Interviewer: How does a small helical protein grip a surface where oily and aromatic side chains are interspersed with charged ones? That is the problem posed by our target, a DUF5655 domain-containing protein from Dolichocephalovirinae.

Target sequence: MTQDLTTEERNAKLAEMADHWREQLKVAQARLDMTVLVGKGFICALDRDQSMAIRADGPDRYRLWPVSAHLTHLLHFTKLDAMRVAAHWNARLPDDKQDLRVSAIHYRDALKTFVEVAKSQIAWIEGGCKAA

Starting minibinder, 94 residues: SRERVEDFFLEIVVEISEAKNPSEREALLERARDFIKRSFKLDPVDSEILDLQFDQLEQYGRNDPRSLRRLIAFLLFSILDFLFSNGVTVPPDD

The predicted pose of the binder on its target:
Amino acid sequence: MTQDLTTEERNAKLAEMADHWREQLKVAQARLDMTVLVGKGFICALDRDQSMAIRADGPDRYRLWPVSAHLTHLLHFTKLDAMRVAAHWNARLPDDKQDLRVSAIHYRDALKTFVEVAKSQIAWIEGGCKAA
Amino acid sequence: SRERVEDFFLEIVVEISEAKNPSEREALLERARDFIKRSFKLDPVDSEILDLQFDQLEQYGRNDPRSLRRLIAFLLFSILDFLFSNGVTVPPDD
């Protein structure tokens, strides 16, 4: 009886986690379907893996921030502005932090990777969280 | 606060992306797991689910093609976003 309730609670929480990923996937796919922003939506993403991008917290400081379906803090750059920010950031990197170099990319390239991760996580959760 | 937890994970993601071997990445993921368990009040089912998620992350870390590091970053922040979105409590100050 107690173990049956724990199993039900576990399954309910896993379903909530899958629904969370589905909501993020829905937002990311909607942004990928938007053609109006294609020419203006640039971010300064890590060269190595595009997992993080520069978020401007003020004129003198930039921070790395995770790329996700919710790009509102990252999408303020025209292509030229993103290139200028990336050059400024890269020029200030210490010699031992060159793995943090960024490039100006269109937001769609980072979102394509996110969509793949979201789909993979939904499948993993619904498959019982087992190794592939 | 959420900002304090986010700052900790941003530091961990940077350190994982700079780590040179699977042992270093595993240690960093263990620090992240312990930090979550101290920062949130997890019942046993939530703790089991967290452990499943971190076991997946550790498998990615052990395989270490450079292309998998971005998946680790996405997964870590997805876990954080899930915990906050589902109302798992962070103890109040003092």
């Amino acid at each position: 009886m107690t173990q049956d309730l724990t199993t039900e609670e576990r399954n309910a929480k896993l379903a909530e986690m899958a629904d969370h990923w589905r909501e993020q996937l829905k937002v990311a796919q909607a942004r990928l379907d938007m053609t109006v922003l294609v020419g203006k939506g640039f971010i300064c993403a890590l060269d190595r893996d595009q997992s993080m991008a520069i978020r401007a917290d003020g004129p003198d400081r930039y921070r790395l921030w995770p790329v996700s379906a919710h790009l509102t803090h990252l999408l303020h750059f025209t292509k030229l502005d993103a290139m200028r920010v990336a050059a400024h950031w890269n020029a200030r990197l210490p010699d031992d932090k060159q793995d943090l170099r960024v490039s100006a990319i269109h937001y769609r390239d980072a979102l394509k990777t996110f969509v793949e991760v979201a789909k993979s996580q939904i499948a993993w959760i619904e498959g019982g969280c087992k190794a592939a | 606060s959420r900002e304090r937890v986010e700052d900790f994970f941003l530091e961990i993601v940077v350190e994982i992306s700079e780590a040179k071997n699977p042992s270093e990445r595993e240690a960093l993921l263990e620090r992240a797991r312990d930090f979550i368990k101290r920062s949130f009040k997890l019942d046993p089912v939530d703790s089991e689910i967290l452990d499943l998620q971190f076991d997946q992350l550790e498998q990615y870390g052990r395989n270490d093609p450079r292309s998998l590091r971005r998946l680790i970053a996405f997964l870590l922040f997805s876990i954080l976003d899930f915990l906050f979105s589902n109302g798992v409590t962070v103890p109040p100050d003092d």

Designer: The binder meets it mainly through its first, third and fourth helices. Every structure and binding change we discuss is a computed prediction, not an observation.

Interviewer: The first round makes the binder replacement p.Ser78Phe, in the fourth helix. Is that better, worse or the same for binding?

Designer: Far better, by prediction. Ser78 reaches only the target's Trp21, while phenylalanine also lies against Met17 and His20. The large ring probably fills a hydrophobic space that serine leaves open. This becomes the working design.

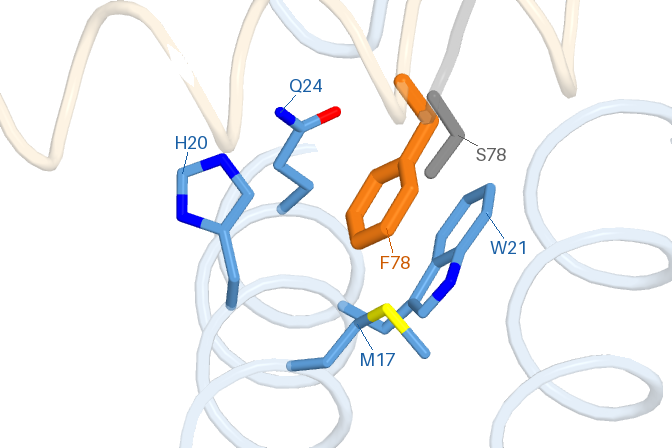
Binder p.Ser78Phe beside target Met17, His20, Trp21 and Gln24, with the old side chain gray, the new one orange and target residues blue. Here and below, any dashes link polar atoms that lie close in one sampled model; the text counts only contacts that most of the models share.

Interviewer: Where does p.Gln59Met with p.Asp81Leu land relative to the working design?

Designer: Far below it in the predictions, and the variant cannot be placed reliably on the target. Beforehand, Gln59 in the third helix touches target Ala131, and Asp81 in the fourth hydrogen-bonds to target His20 and Gln24. Leucine cannot make those bonds, but this round cannot separate the two replacements. Both are dropped.

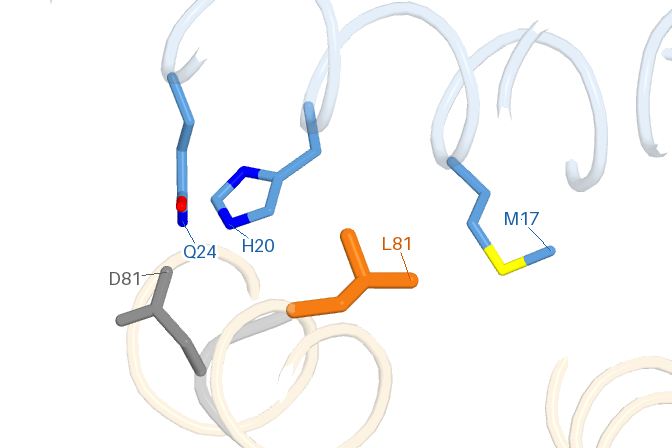
Binder p.Asp81Leu, laid onto the earlier design's pose, with target Met17, His20 and Gln24.

Interviewer: Does p.Gln56Ser, in the third helix, damage the interface?

Designer: Yes, predicted binding suffers greatly, and no trustworthy bound arrangement emerges. Gln56 hydrogen-bonds to the target's Gln121 and rests against Trp124. Serine is polar too, but presumably too short to do both jobs. Glutamine stays.

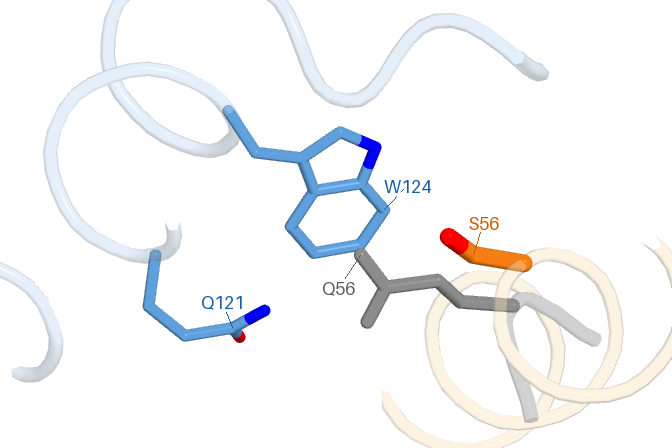
Binder p.Gln56Ser with target Gln121 and Trp124.

Interviewer: Is p.Arg70Leu, in the fourth helix, better, worse or the same?

Designer: It is predicted to be far worse. Arg70 lies against target Asp49. Leucine keeps that contact, adds a backbone hydrogen bond there, and touches target Ser51, Thr113 and Val117, so the contacts alone don't explain the drop. Arginine's positive charge may matter near the target's acidic Asp49 and Glu116. It is retained.

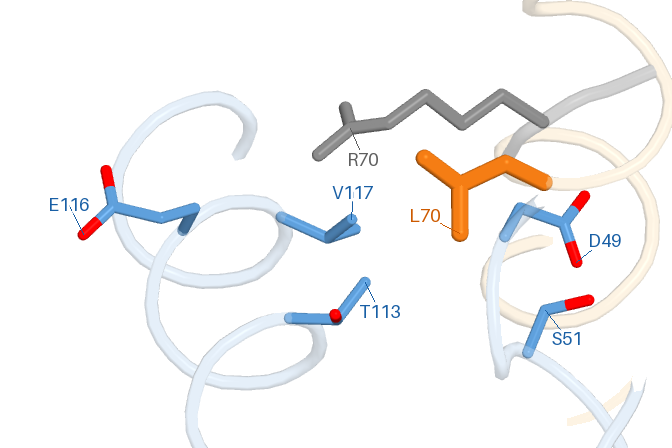
Binder p.Arg70Leu with target Asp49, Ser51, Thr113, Glu116 and Val117.

Interviewer: Where does p.Ser17Ala, in the first helix, land?

Designer: About on par in the model. Serine only grazes target Arg48, Asp99 and Leu100, and alanine just brushes the first two. Exchanging one small, loosely engaged side chain for another seems to matter little. The working design is unchanged.

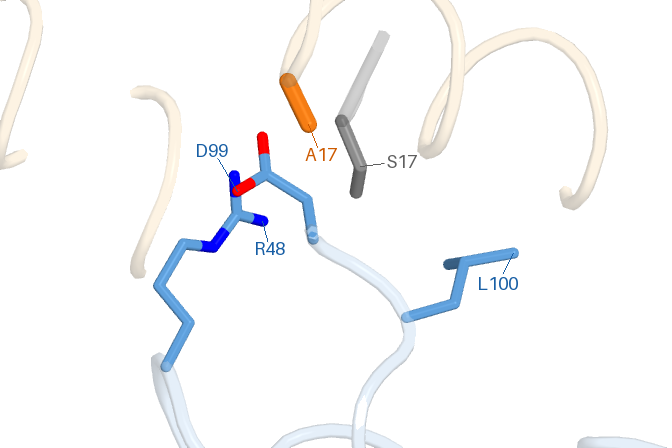
Binder p.Ser17Ala with target Arg48, Asp99 and Leu100.

Interviewer: Would p.Asp46Tyr, in the third helix, harm the interface?

Designer: No, predicted binding benefits. Asp46 forms a salt bridge with the target's Lys13, whereas tyrosine hydrogen-bonds to that lysine and lies against it. Lysine has a hydrocarbon stem beneath its charged tip, and tyrosine may suit both parts. Tyr46 is carried forward.

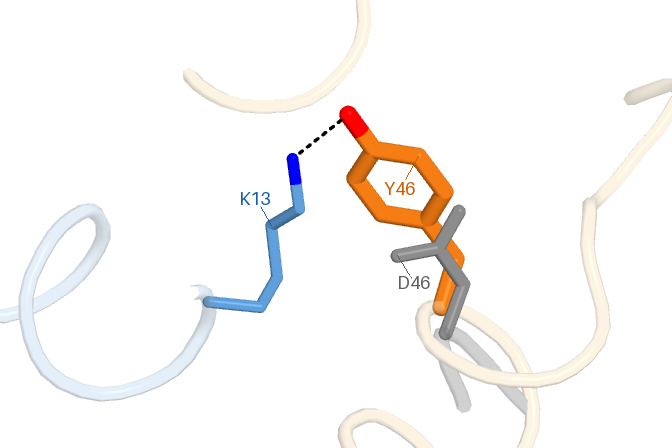
Binder p.Asp46Tyr with target Lys13.

Interviewer: Back in the fourth helix, is p.Asp81Ser better, worse or the same?

Designer: Far worse, the model says. Serine keeps the hydrogen bond to target His20 but loses the one to Gln24, and contacts shift elsewhere too. Aspartate's branched carboxylate appears to be valuable for reaching both partners. That would also fit the earlier leucine variant, which offers neither bond. Asp81 stays.

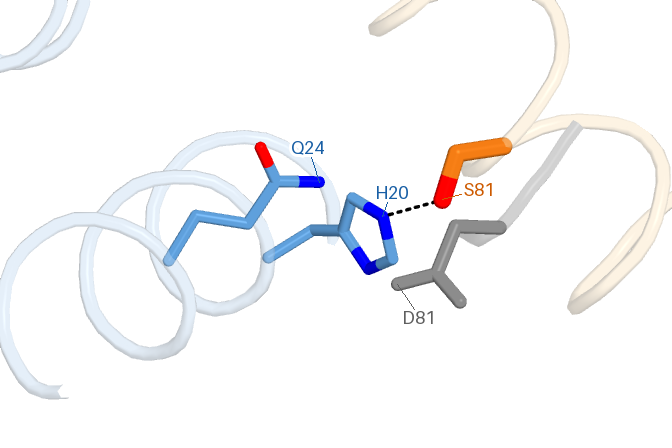
Binder p.Asp81Ser with target His20 and Gln24.

Interviewer: Where does p.Ser17Ile fall against the working design?

Designer: Above it, as predicted. In the current model Ser17 hydrogen-bonds to target Arg48. Isoleucine gives that up for light contact with the target's Leu46, Met52, Asp99 and Leu100, while binder Glu18 gains contact with Leu100. These neighbours are mostly nonpolar, so the gain may come from hydrophobic bulk that alanine lacks, though such faint contacts leave that tentative. Ile17 is kept.

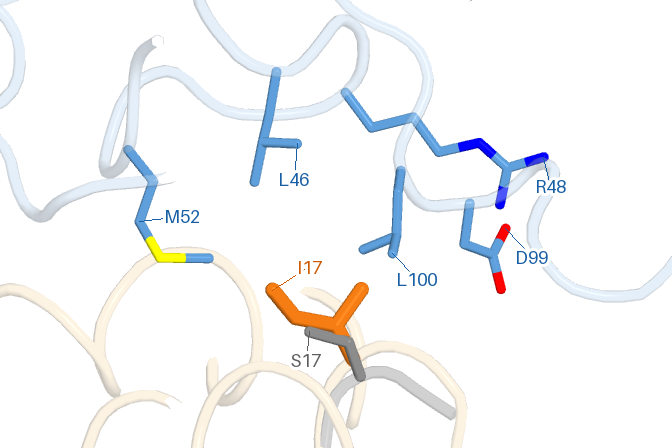
Binder p.Ser17Ile with target Leu46, Arg48, Met52, Asp99 and Leu100.

Interviewer: Do p.Leu10Ala in the first helix and p.Leu75Val in the fourth together damage the interface?

Designer: No, they are expected to help. Position 10 lets go of target Leu64 but keeps Trp65, and position 75 leaves target Trp21 but keeps Gln121. Meanwhile binder Val14 picks up Leu64. Smaller side chains may let the helices settle more comfortably, but neither replacement can claim the credit alone. Both enter the working design.

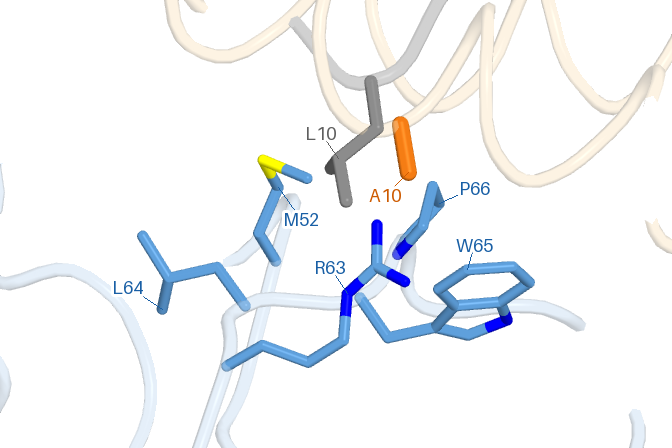
Binder p.Leu10Ala with target Met52, Arg63, Leu64, Trp65 and Pro66.

Interviewer: Is p.Asp7Ser, in the first helix, better, worse or the same?

Designer: About the same in the prediction. Aspartate's salt bridge with target Arg63 gives way to glancing contact with Arg63 and Trp65. Binder Glu11 also pairs with that arginine in the working design, which may make this bridge dispensable. With no clear gain, Asp7 remains.

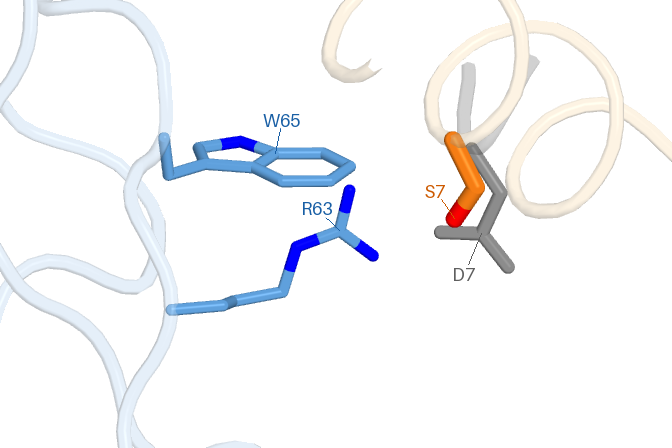
Binder p.Asp7Ser with target Arg63 and Trp65.

Interviewer: And where does p.Val14Thr, on the same helix, land?

Designer: Roughly level, as computed. Valine sits against target Met52, Leu64 and Leu100, while threonine holds only Leu100. Its similar branched shape may soften the change, although the lost contacts would suggest a cost. Val14 stays.

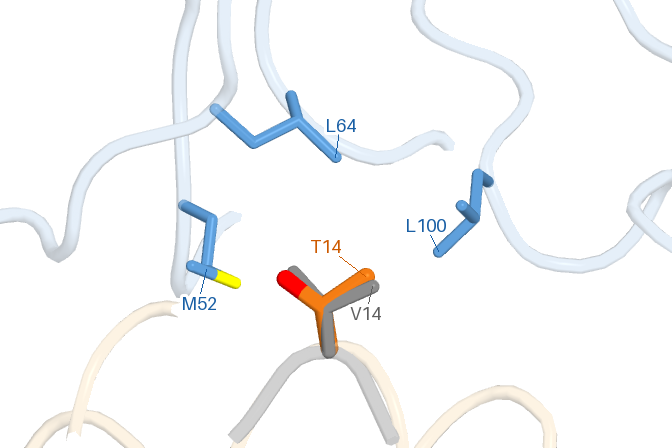
Binder p.Val14Thr with target Met52, Leu64 and Leu100.

Interviewer: Does p.Arg70Ala hurt the interface?

Designer: Yes, modelled binding suffers. In the working design, Arg70 now forms a salt bridge with target Glu116. Alanine merely touches Asp49, and binder Ala73 loses contact with target Ser51. Since leucine also fares poorly here, the likely common cause is losing a long, positively charged side chain. Arginine is kept.

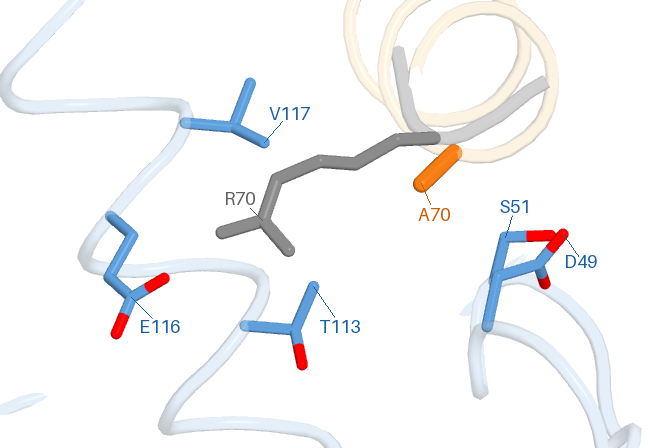
Binder p.Arg70Ala with target Asp49, Ser51, Thr113, Glu116 and Val117.

Interviewer: Is p.Phe77Val, also in the fourth helix, better, worse or the same?

Designer: Far worse, by prediction. Both side chains touch target Pro66, but with valine, binder Arg70 loses its bridge to target Glu116 and binder Leu71 loses target Val117. Aromatic rings stack well on proline, and this one may help seat the whole helix. Phe77 stays.

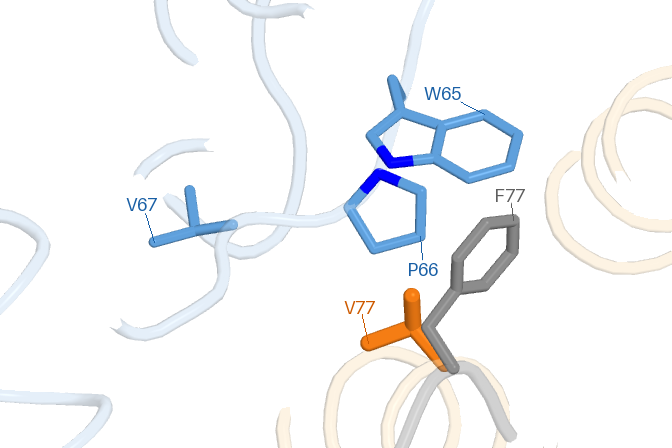
Binder p.Phe77Val with target Trp65, Pro66 and Val67.

Interviewer: Where does p.Ala10Val with p.Gln59Asn land?

Designer: Below the working design in the model. Valine touches target Trp65 just as alanine does, while the shorter asparagine loses glutamine's faint contact with target Ala131 and Ala132. Binder Ala73 also leaves target Ser51. Crowding at position 10 or lost reach at 59 could be responsible, and the contacts don't decide between them. Neither is adopted.

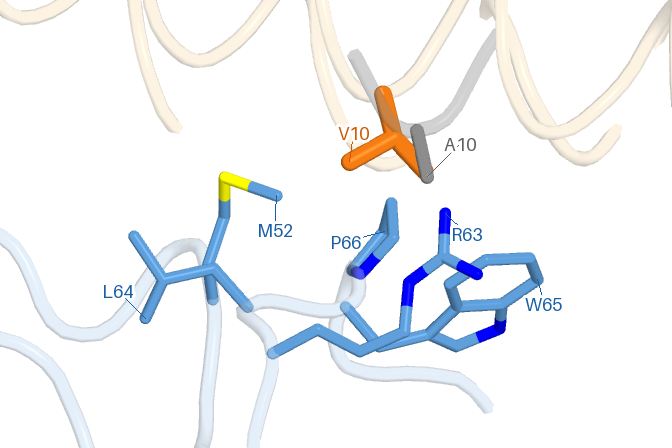
Binder p.Ala10Val with target Met52, Arg63, Leu64, Trp65 and Pro66.

Interviewer: Does combining p.Arg70Ala with p.Phe74Ala damage the interface?

Designer: Yes, binding is expected to suffer. The bridge to target Glu116 disappears. Phe74 spans the target's Ser51, Val67, Thr113, Phe114 and Val117, of which alanine retains only Phe114 and Val117. The ring looks well suited to that patch, but p.Arg70Ala is already unfavorable alone, so the ring's own contribution is unresolved. The pair is set aside.

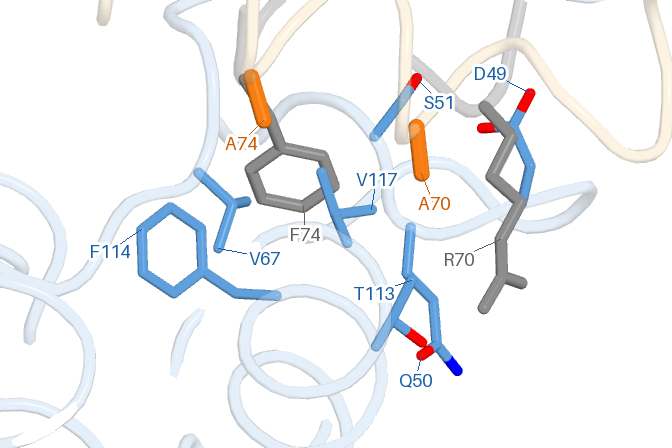
Binder p.Phe74Ala and p.Arg70Ala with target Asp49, Gln50, Ser51, Val67, Thr113, Phe114 and Val117.

Interviewer: Is p.Ala27Arg, in the second helix, together with p.Arg70Ala better, worse or the same?

Designer: Worse, according to the prediction. Position 27 makes no lasting contact with the target as either alanine or arginine, while position 70 again trades its bridge to Glu116 for a touch on Asp49. An arginine away from the interface apparently cannot stand in for one beside an acidic partner. Neither is kept.

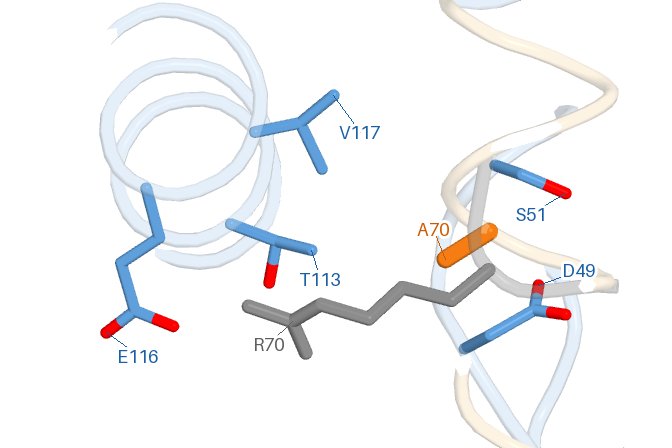
Binder p.Arg70Ala with target Asp49, Ser51, Thr113, Glu116 and Val117.

Interviewer: Which design comes out best overall?

Designer: The one carrying p.Leu10Ala, p.Ser17Ile, p.Asp46Tyr, p.Leu75Val and p.Ser78Phe. It is predicted to bind far better than the starting design, and its interface is modelled with confidence.

Final sequence: SRERVEDFFAEIVVEIIEAKNPSEREALLERARDFIKRSFKLDPVYSEILDLQFDQLEQYGRNDPRSLRRLIAFVLFFILDFLFSNGVTVPPDD

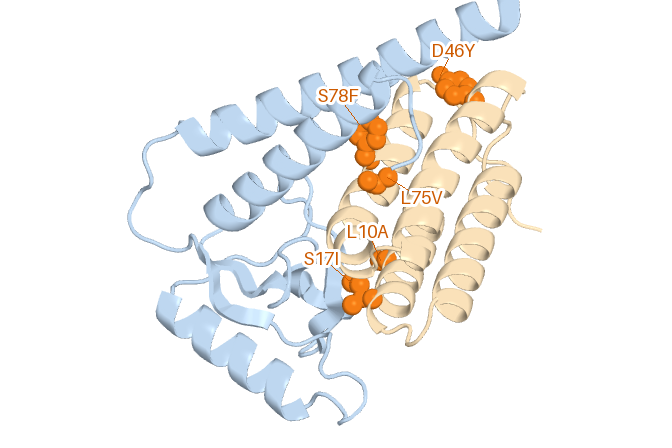
The whole final complex, with the target pale blue, the binder pale orange and side chains that differ from the start as orange spheres.

Interviewer: So what does this target want from a binder?

Designer: The predictions favor an aromatic face on the binder's fourth helix, with Phe78 against target Met17, His20 and Trp21, and Phe77 against Pro66. Phe74 makes broad contact too, though it is never changed alone. Around that face they favor polar side chains with the right reach: Asp81 for target His20 and Gln24, Gln56 for Gln121 and Trp124, and Arg70 near Asp49 and Glu116.

They also favor tyrosine at binder position 46, beside target Lys13, and isoleucine at 17, near target Leu100. The smaller Ala10 and Val75 are favored as a pair, while positions 7 and 14 tolerate the small polar replacements tried.

The changes to avoid, on these predictions, are shrinking Phe77, cutting Gln56 or Asp81 down to serine, and swapping Arg70 for a nonpolar residue, even one that touches more of the target.